# Side-chain changes in a minibinder against a Kosakonia LprI family protein

The target was a lysozyme inhibitor LprI family protein from Kosakonia, and the sequence used may represent one domain of it.

Target sequence: MKRLPPLLFLLSLLPSISDAMPLHIGSELQHCLSLPAYGHDIDTQETCKSELVKSSTDSLNHAVHLLHENIASNYDDPYRLNDSEGKKIKDIFWENFQESQQAWVISRDKLCTANAALVGEWAASRDEIKTQCILDQNRDRQQFIKMTWLK

Starting minibinder, 72 residues: NPEIDSLLRQLEGLAEAATEPDIRLGTEQATRFIKNQAAPPGLTDEDKDSIIVILKQEITHFQKKIAEAAAQ

The site on the target comprised two loops, M21 to G26 and G120 to A124, together with nearby helical residues including Q30, L33, L118, V119, S125, E128 and I129. The binder faced it with its second and third helices.

All structures and outcomes here were computed rather than measured, with each mutation's effect inferred from how favorable the predicted interface looked. Each variant was made from and compared with the best design so far, called the parent.

## 1. I51V+Q57R

In binder helix 3, I51 rested against target M21, while Q57 only grazed target L33, S125 and E128. The variant showed essentially unchanged predicted binding, and the parent was retained.

V51 now met target L23. R57 lay against target L33 and formed a salt bridge with E128, but also approached the target's positively charged K49. Attraction and repulsion may have offset each other.

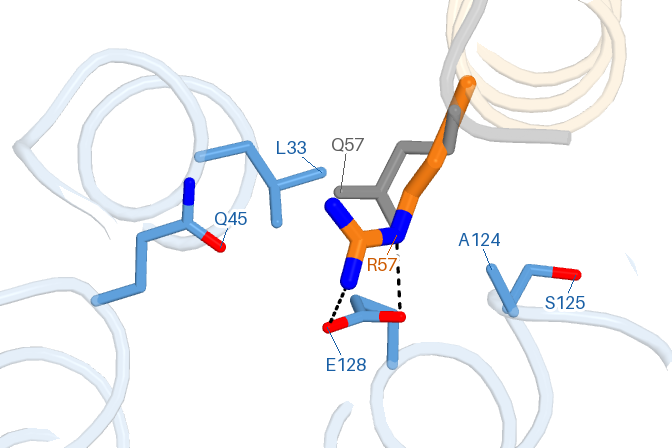
Q57R, with the old side chain in gray, the new one in orange, and target L33, Q45, A124, S125 and E128 in blue. Throughout, dashed lines are the polar contacts of just the one model drawn; only those that persist from model to model count as bonds in the text.

## 2. D22W+V53W

The binder received tryptophans in place of D22, which touched target W122, and V53, which touched target Q30. The prediction was no net effect on binding, so neither was kept.

Binder W22 still met target W122, and W53 reached target I25 and L33 as well as Q30. The contacts did not explain why this broader coverage brought no gain, although one mutation could have masked the other.

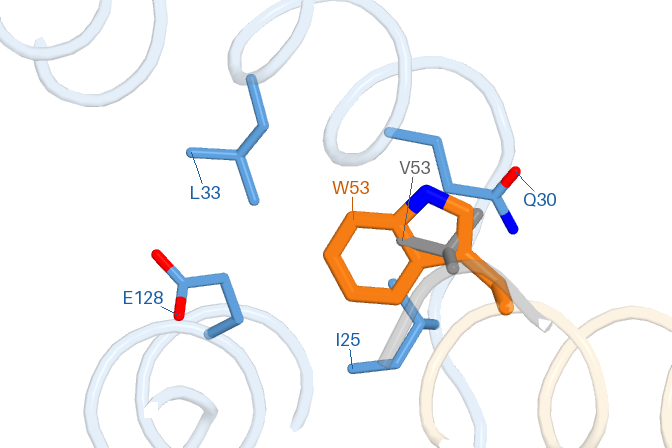
V53W beside target I25, Q30, L33 and E128.

## 3. F33V+I54W

F33 in binder helix 2 lay against target L23, L118 and V119, and I54 in helix 3 against target L23, I25 and S125. Following these mutations, the target was predicted to be bound less well than by the parent.

V33 barely reached the hydrophobic patch. W54 met target L23 and V119 and hydrogen-bonded to S125, but binder E46 lost its hydrogen bond to target H24. Extra bulk on one helix apparently could not replace the ring removed from the other.

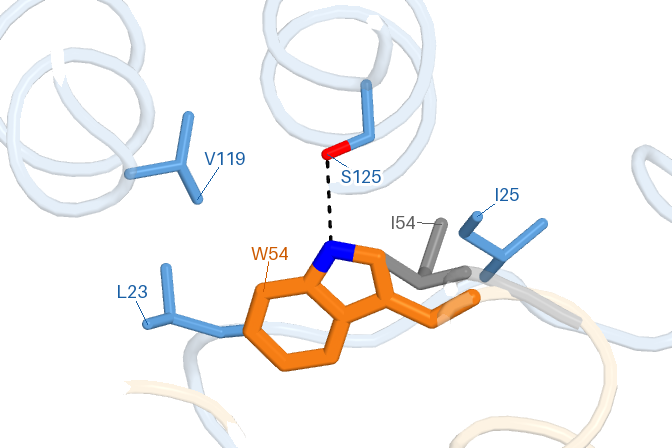
I54W among target L23, I25, V119 and S125.

## 4. I51M+Q57N

These mutations replaced binder I51, next to target M21, and Q57, in light contact with target L33, S125 and E128. The variant showed poorer predicted binding and was set aside.

It could not be placed reliably on the target, so its contacts were unknown. Methionine is more flexible than isoleucine and asparagine is shorter than glutamine, and either difference might have loosened the fit.

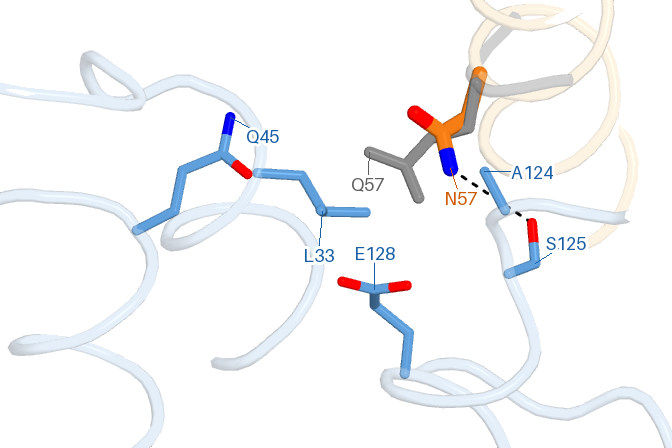
Q57N with target L33, A124, S125 and E128.

## 5. A30D+Q57Y

The binder was changed at A30, which skimmed target V119 and A123, and at Q57, which skimmed target L33, S125 and E128. What followed was impaired binding in the prediction, and the parent stayed.

No dependable arrangement of the complex emerged. A carboxylate beside nonpolar target residues could be costly to strip of water, but the tyrosine might also have contributed.

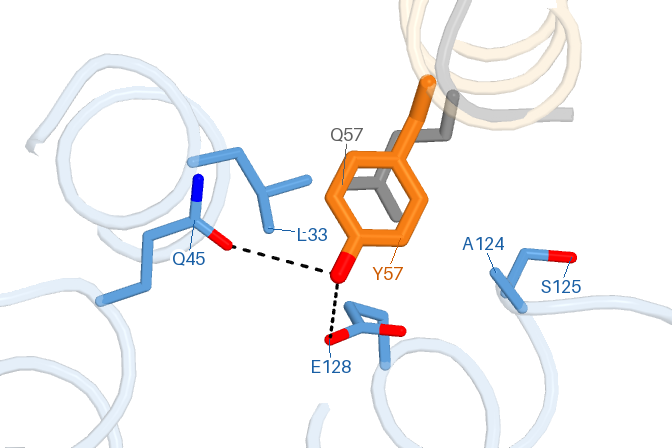
Q57Y near target L33, A124, S125 and E128.

## 6. E46Q+I54E

Binder E46 hydrogen-bonded to target H24, and I54 sat among target L23, I25 and S125. After both substitutions, the target was expected to be bound far worse than by the parent.

The binder's position was uncertain. Burying a charge against leucine and isoleucine seemed the likelier problem, since glutamine at position 46 can still form hydrogen bonds, but neither mutation was tested alone.

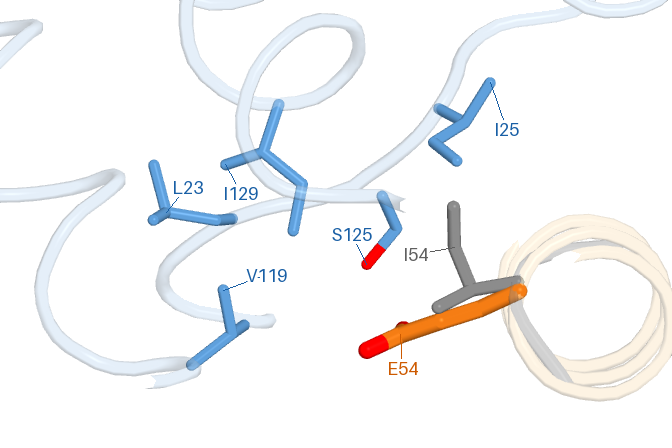
I54E with target L23, I25, V119, S125 and I129.

## 7. Q37F+Q57E

Q37 in binder helix 2 leaned on target P22 and L23, while Q57 brushed target L33, S125 and E128. This variant showed weaker computed binding and was dropped.

F37 extended its contacts to target M21, which binder D47 no longer touched. E57 met target A124 but lay close to target E128, and repulsion between the carboxylates plausibly outweighed any added packing.

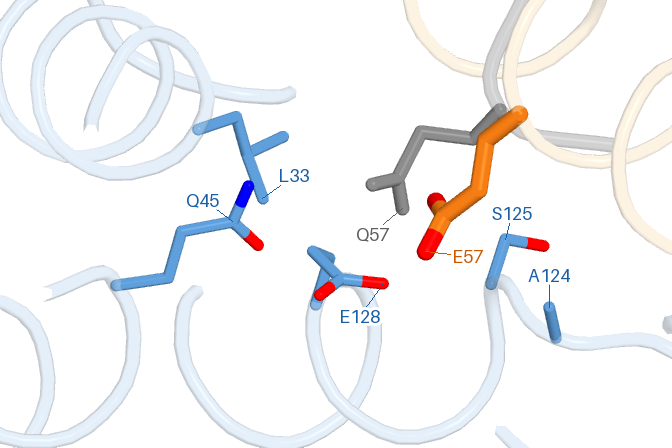
Q57E alongside target L33, A124, S125 and E128.

## 8. Q37F+E58K

The binder again lost Q37, beside target P22 and L23, this time along with E58. That glutamate lay against target A123 and A124 and hydrogen-bonded to the backbone of A124 and S125 and to the S125 side chain. The result was a large predicted impairment, and the parent was kept.

The complex could not be modelled with confidence. Because Q37F had also appeared in the less damaging variant 7, suspicion fell on E58K: a lysine side chain cannot accept hydrogen bonds from backbone amides.

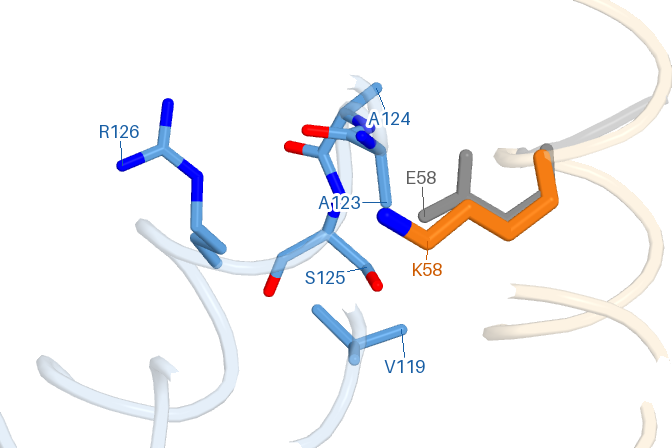
E58K overlaid on the parent's pose, with target V119, A123, A124, S125 and R126.

## 9. D22Y+Q57D

Binder D22 contacted target W122, and Q57 lightly touched target L33, S125 and E128. Following these mutations, the target was predicted to be bound worse than by the parent.

There was no trustworthy structure to inspect. An acid at position 57 may again have been repelled by target E128, though an effect of the tyrosine could not be excluded.

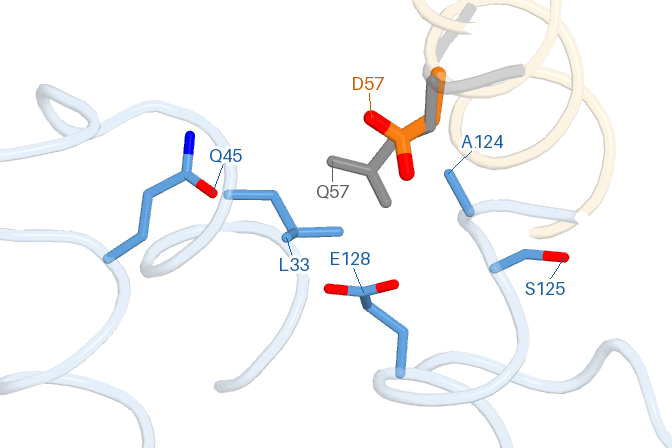
Q57D with target L33, A124, S125 and E128.

## 10. V53F+I54V

These neighbors in binder helix 3 faced adjoining surfaces, V53 touching target Q30 and I54 touching target L23, I25 and S125. The variant showed better predicted binding and became the parent.

F53 spanned target I25, Q30 and L33, while the smaller V54 kept contact with L23. The ring probably buried more nonpolar surface. Tryptophan had reached the same residues without a net gain in variant 2, however, so ring size or the accompanying mutation presumably mattered too.

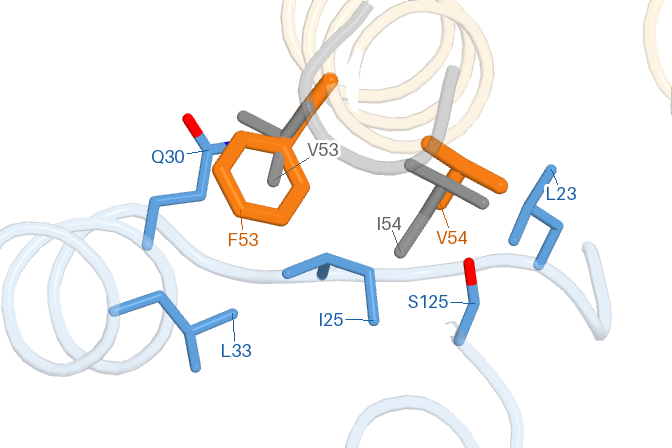
V53F+I54V with target L23, I25, Q30, L33 and S125.

## 11. Q37N+Q57M

The binder was altered at Q37, which in this parent touched target P22 and L23 and hydrogen-bonded to the L23 backbone, and at Q57, which rested on target S125. Predicted binding was enhanced, and both mutations were carried forward.

N37 preserved the backbone hydrogen bond with a shorter side chain, and binder I34 gained contact with target L23. M57 lay along target A124, S125 and E128. A flexible, uncharged side chain may have suited this spot between opposite target charges, although its share of the gain was not isolated.

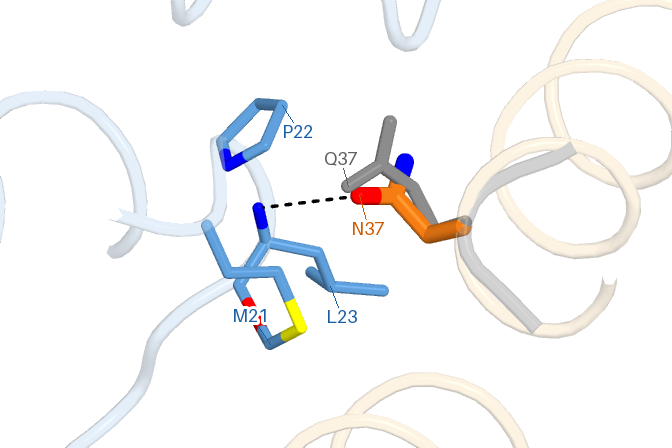
Q37N beside target M21, P22 and L23.

## 12. P40I+F62Y

P40, in a binder loop, had no consistent contact with the target, whereas F62 in helix 3 met target W122 and A123. With these mutations, the target was expected to be bound better than by the parent, and the variant took its place.

I40 only grazed target M21 and P22, and Y62 stayed against W122. Elsewhere, binder Q29, V54 and K65 gained contacts with target G120, I25 and W122, respectively. The mutated residues' own contacts explained little, so a small adjustment of the whole interface may have been responsible.

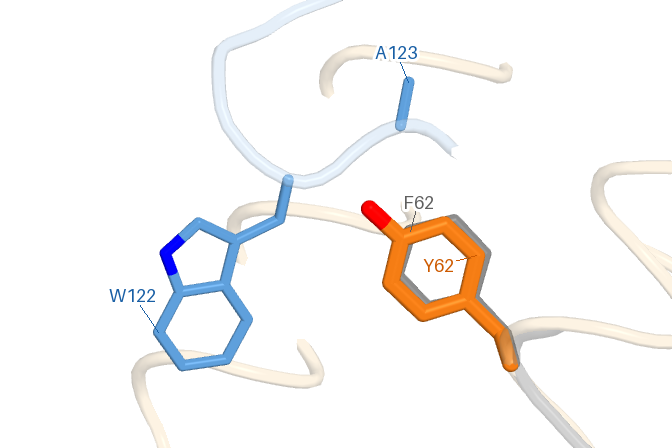
F62Y next to target W122 and A123.

## 13. A30L+F33K

Binder A30 scarcely reached target V119, while F33 now nestled among target P22, L23, L118, V119 and I129. The variant showed far poorer predicted binding and was discarded.

L30 touched target V119, W122 and A123, but K33 retained only L118 and V119, and binder N37 lost its backbone hydrogen bond. Trading a ring for a charge in this hydrophobic patch likely cost more than the leucine could supply.

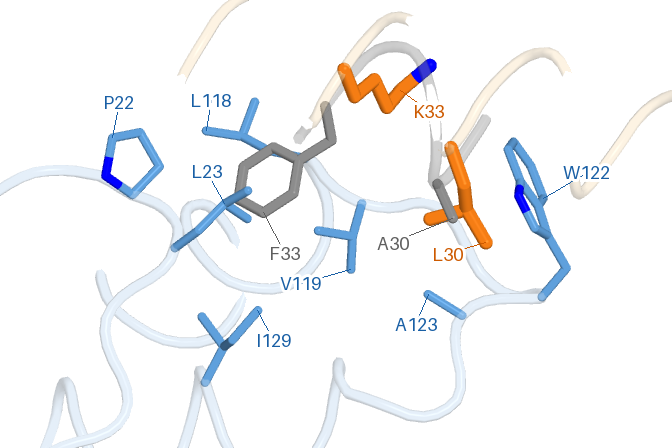
A30L+F33K with target P22, L23, L118, V119, W122, A123 and I129.

## 14. D22P+A30L

The binder was changed in helix 2 at D22, against target W122, and at A30, just within reach of target V119. Computed binding was impaired, so the parent remained.

The proline still touched target W122 and L30 met V119, but binder F33 lost target I129 and N37 lost its hydrogen bond to target L23. That bond disappeared in both A30L variants, suggesting that leucine nudged the helix out of place. Proline could also have strained the backbone.

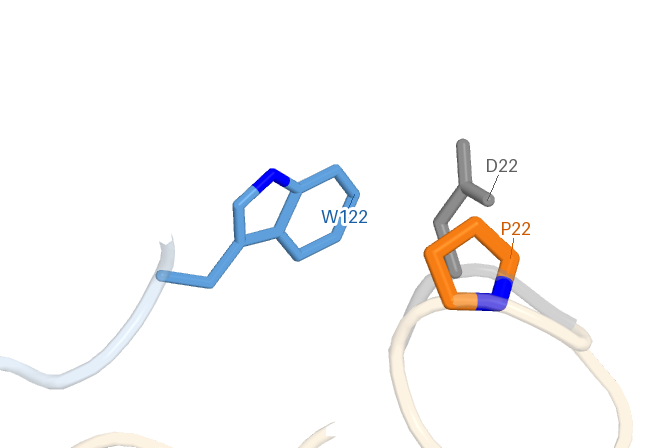
D22P beside target W122.

## 15. F33D+K65F

Binder F33 covered the target's hydrophobic patch around L23, L118 and V119, and K65 in helix 3 lay against target W122. Following their replacement, the target was predicted to be bound far worse than by the parent.

F65 kept the contact with target W122, but D33 touched only L118. A short, charged side chain probably left the patch poorly covered, consistent with the losses in the other variants lacking F33.

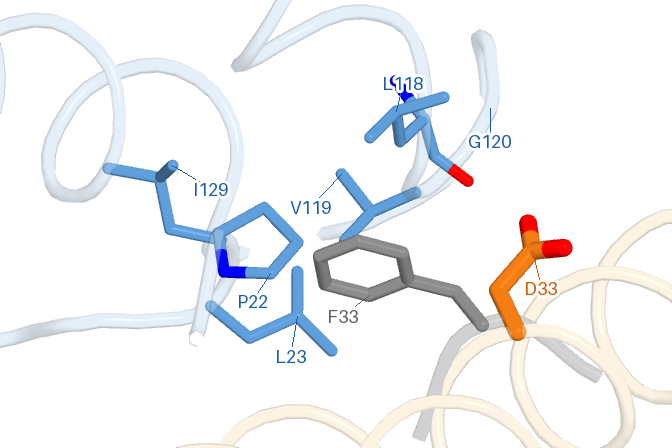
F33D with target P22, L23, L118, V119, G120 and I129.

## 16. F53S+H61E

Binder F53 bridged target I25, Q30 and L33. H61 hydrogen-bonded to the backbone of target W122 and rested on A123 and A124. The variant showed poorer modelled binding and was not kept.

S53 touched only target Q30 and E61 only A124, while binder Y62 lost contact with target W122. Both the reduced packing and the missing hydrogen bond could have contributed; unlike histidine, charged glutamate cannot donate to a backbone carbonyl.

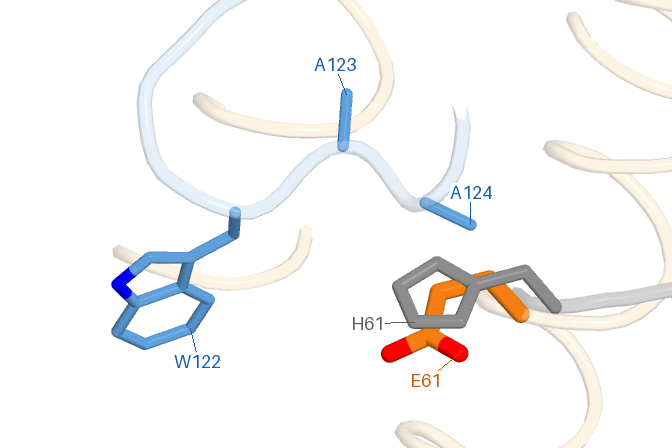
H61E near target W122, A123 and A124.

## 17. I40V+S50F

The binder was mutated at I40, which brushed target M21 and P22, and at S50 in helix 3, which touched target H24 and hydrogen-bonded to the I25 backbone. A large impairment of predicted binding followed, and the parent stood.

The variant had no reliable placement on the target. S50F was the more plausible cause, since it removed a hydrogen-bonding hydroxyl and introduced a bulky ring close to the target's backbone.

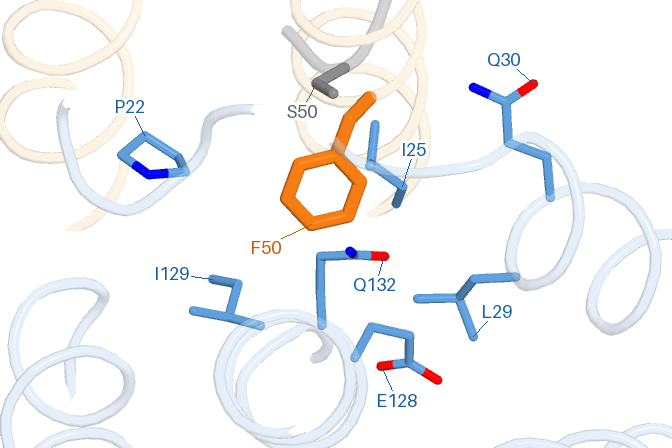
S50F with target P22, I25, L29, Q30, E128, I129 and Q132.

## 18. F53V+Y62F

These mutations restored the starting residues at binder F53, against target I25, Q30 and L33, and Y62, against target W122. After the reversions, the target was expected to be bound worse than by the parent.

V53 reached only target Q30, while F62 met W122 and A123. Lost coverage of target I25 and L33 was a likely reason, as in variant 16, though removing the tyrosine hydroxyl may also have mattered.

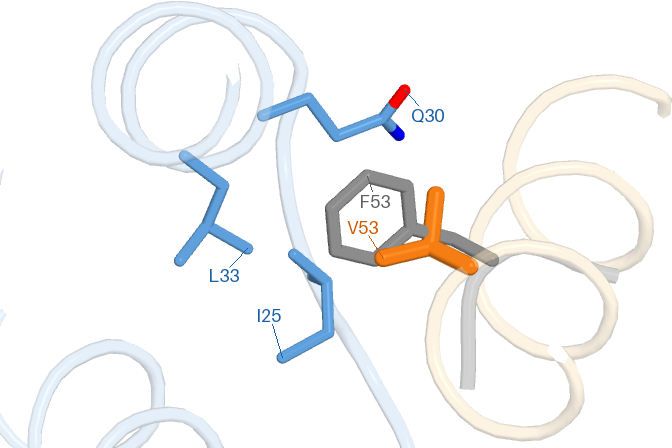
F53V beside target I25, Q30 and L33.

## The resulting design and the target's preferences

Variant 12 was the best overall. It carried Q37N+P40I+V53F+I54V+Q57M+F62Y, had a confidently modelled interface, and was predicted to bind far better than the starting design.

Final sequence: NPEIDSLLRQLEGLAEAATEPDIRLGTEQATRFIKNNAAIPGLTDEDKDSIIFVLKMEITHYQKKIAEAAAQ

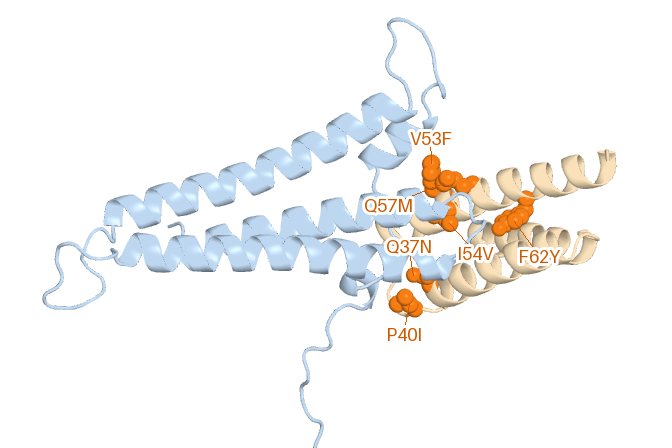
The whole final complex, with the target in pale blue, the binder in pale orange, and side chains that differ from the start as orange spheres.

The predictions favored a hydrophobic center: phenylalanine at binder position 33 over target L23, L118 and V119, and phenylalanine at 53 across target I25, Q30 and L33, paired with a compact aliphatic residue at 54. Around it, they favored side chains that hydrogen-bond to the target's backbone, with binder N37 reaching target L23, S50 reaching I25, E58 reaching A124 and S125, and H61 reaching W122. Methionine at 57, tyrosine at 62 and isoleucine at 40 completed the preferred combination.

Because mutations came in pairs, these individual assignments remained inferences. With that caution, the predictions argued against charge at binder positions 33 and 54, small side chains at 33 and 53, added bulk at 30 and 50, acids at 57 near target E128, and replacements at 58 or 61 that give up the hydrogen bonds to the target's backbone.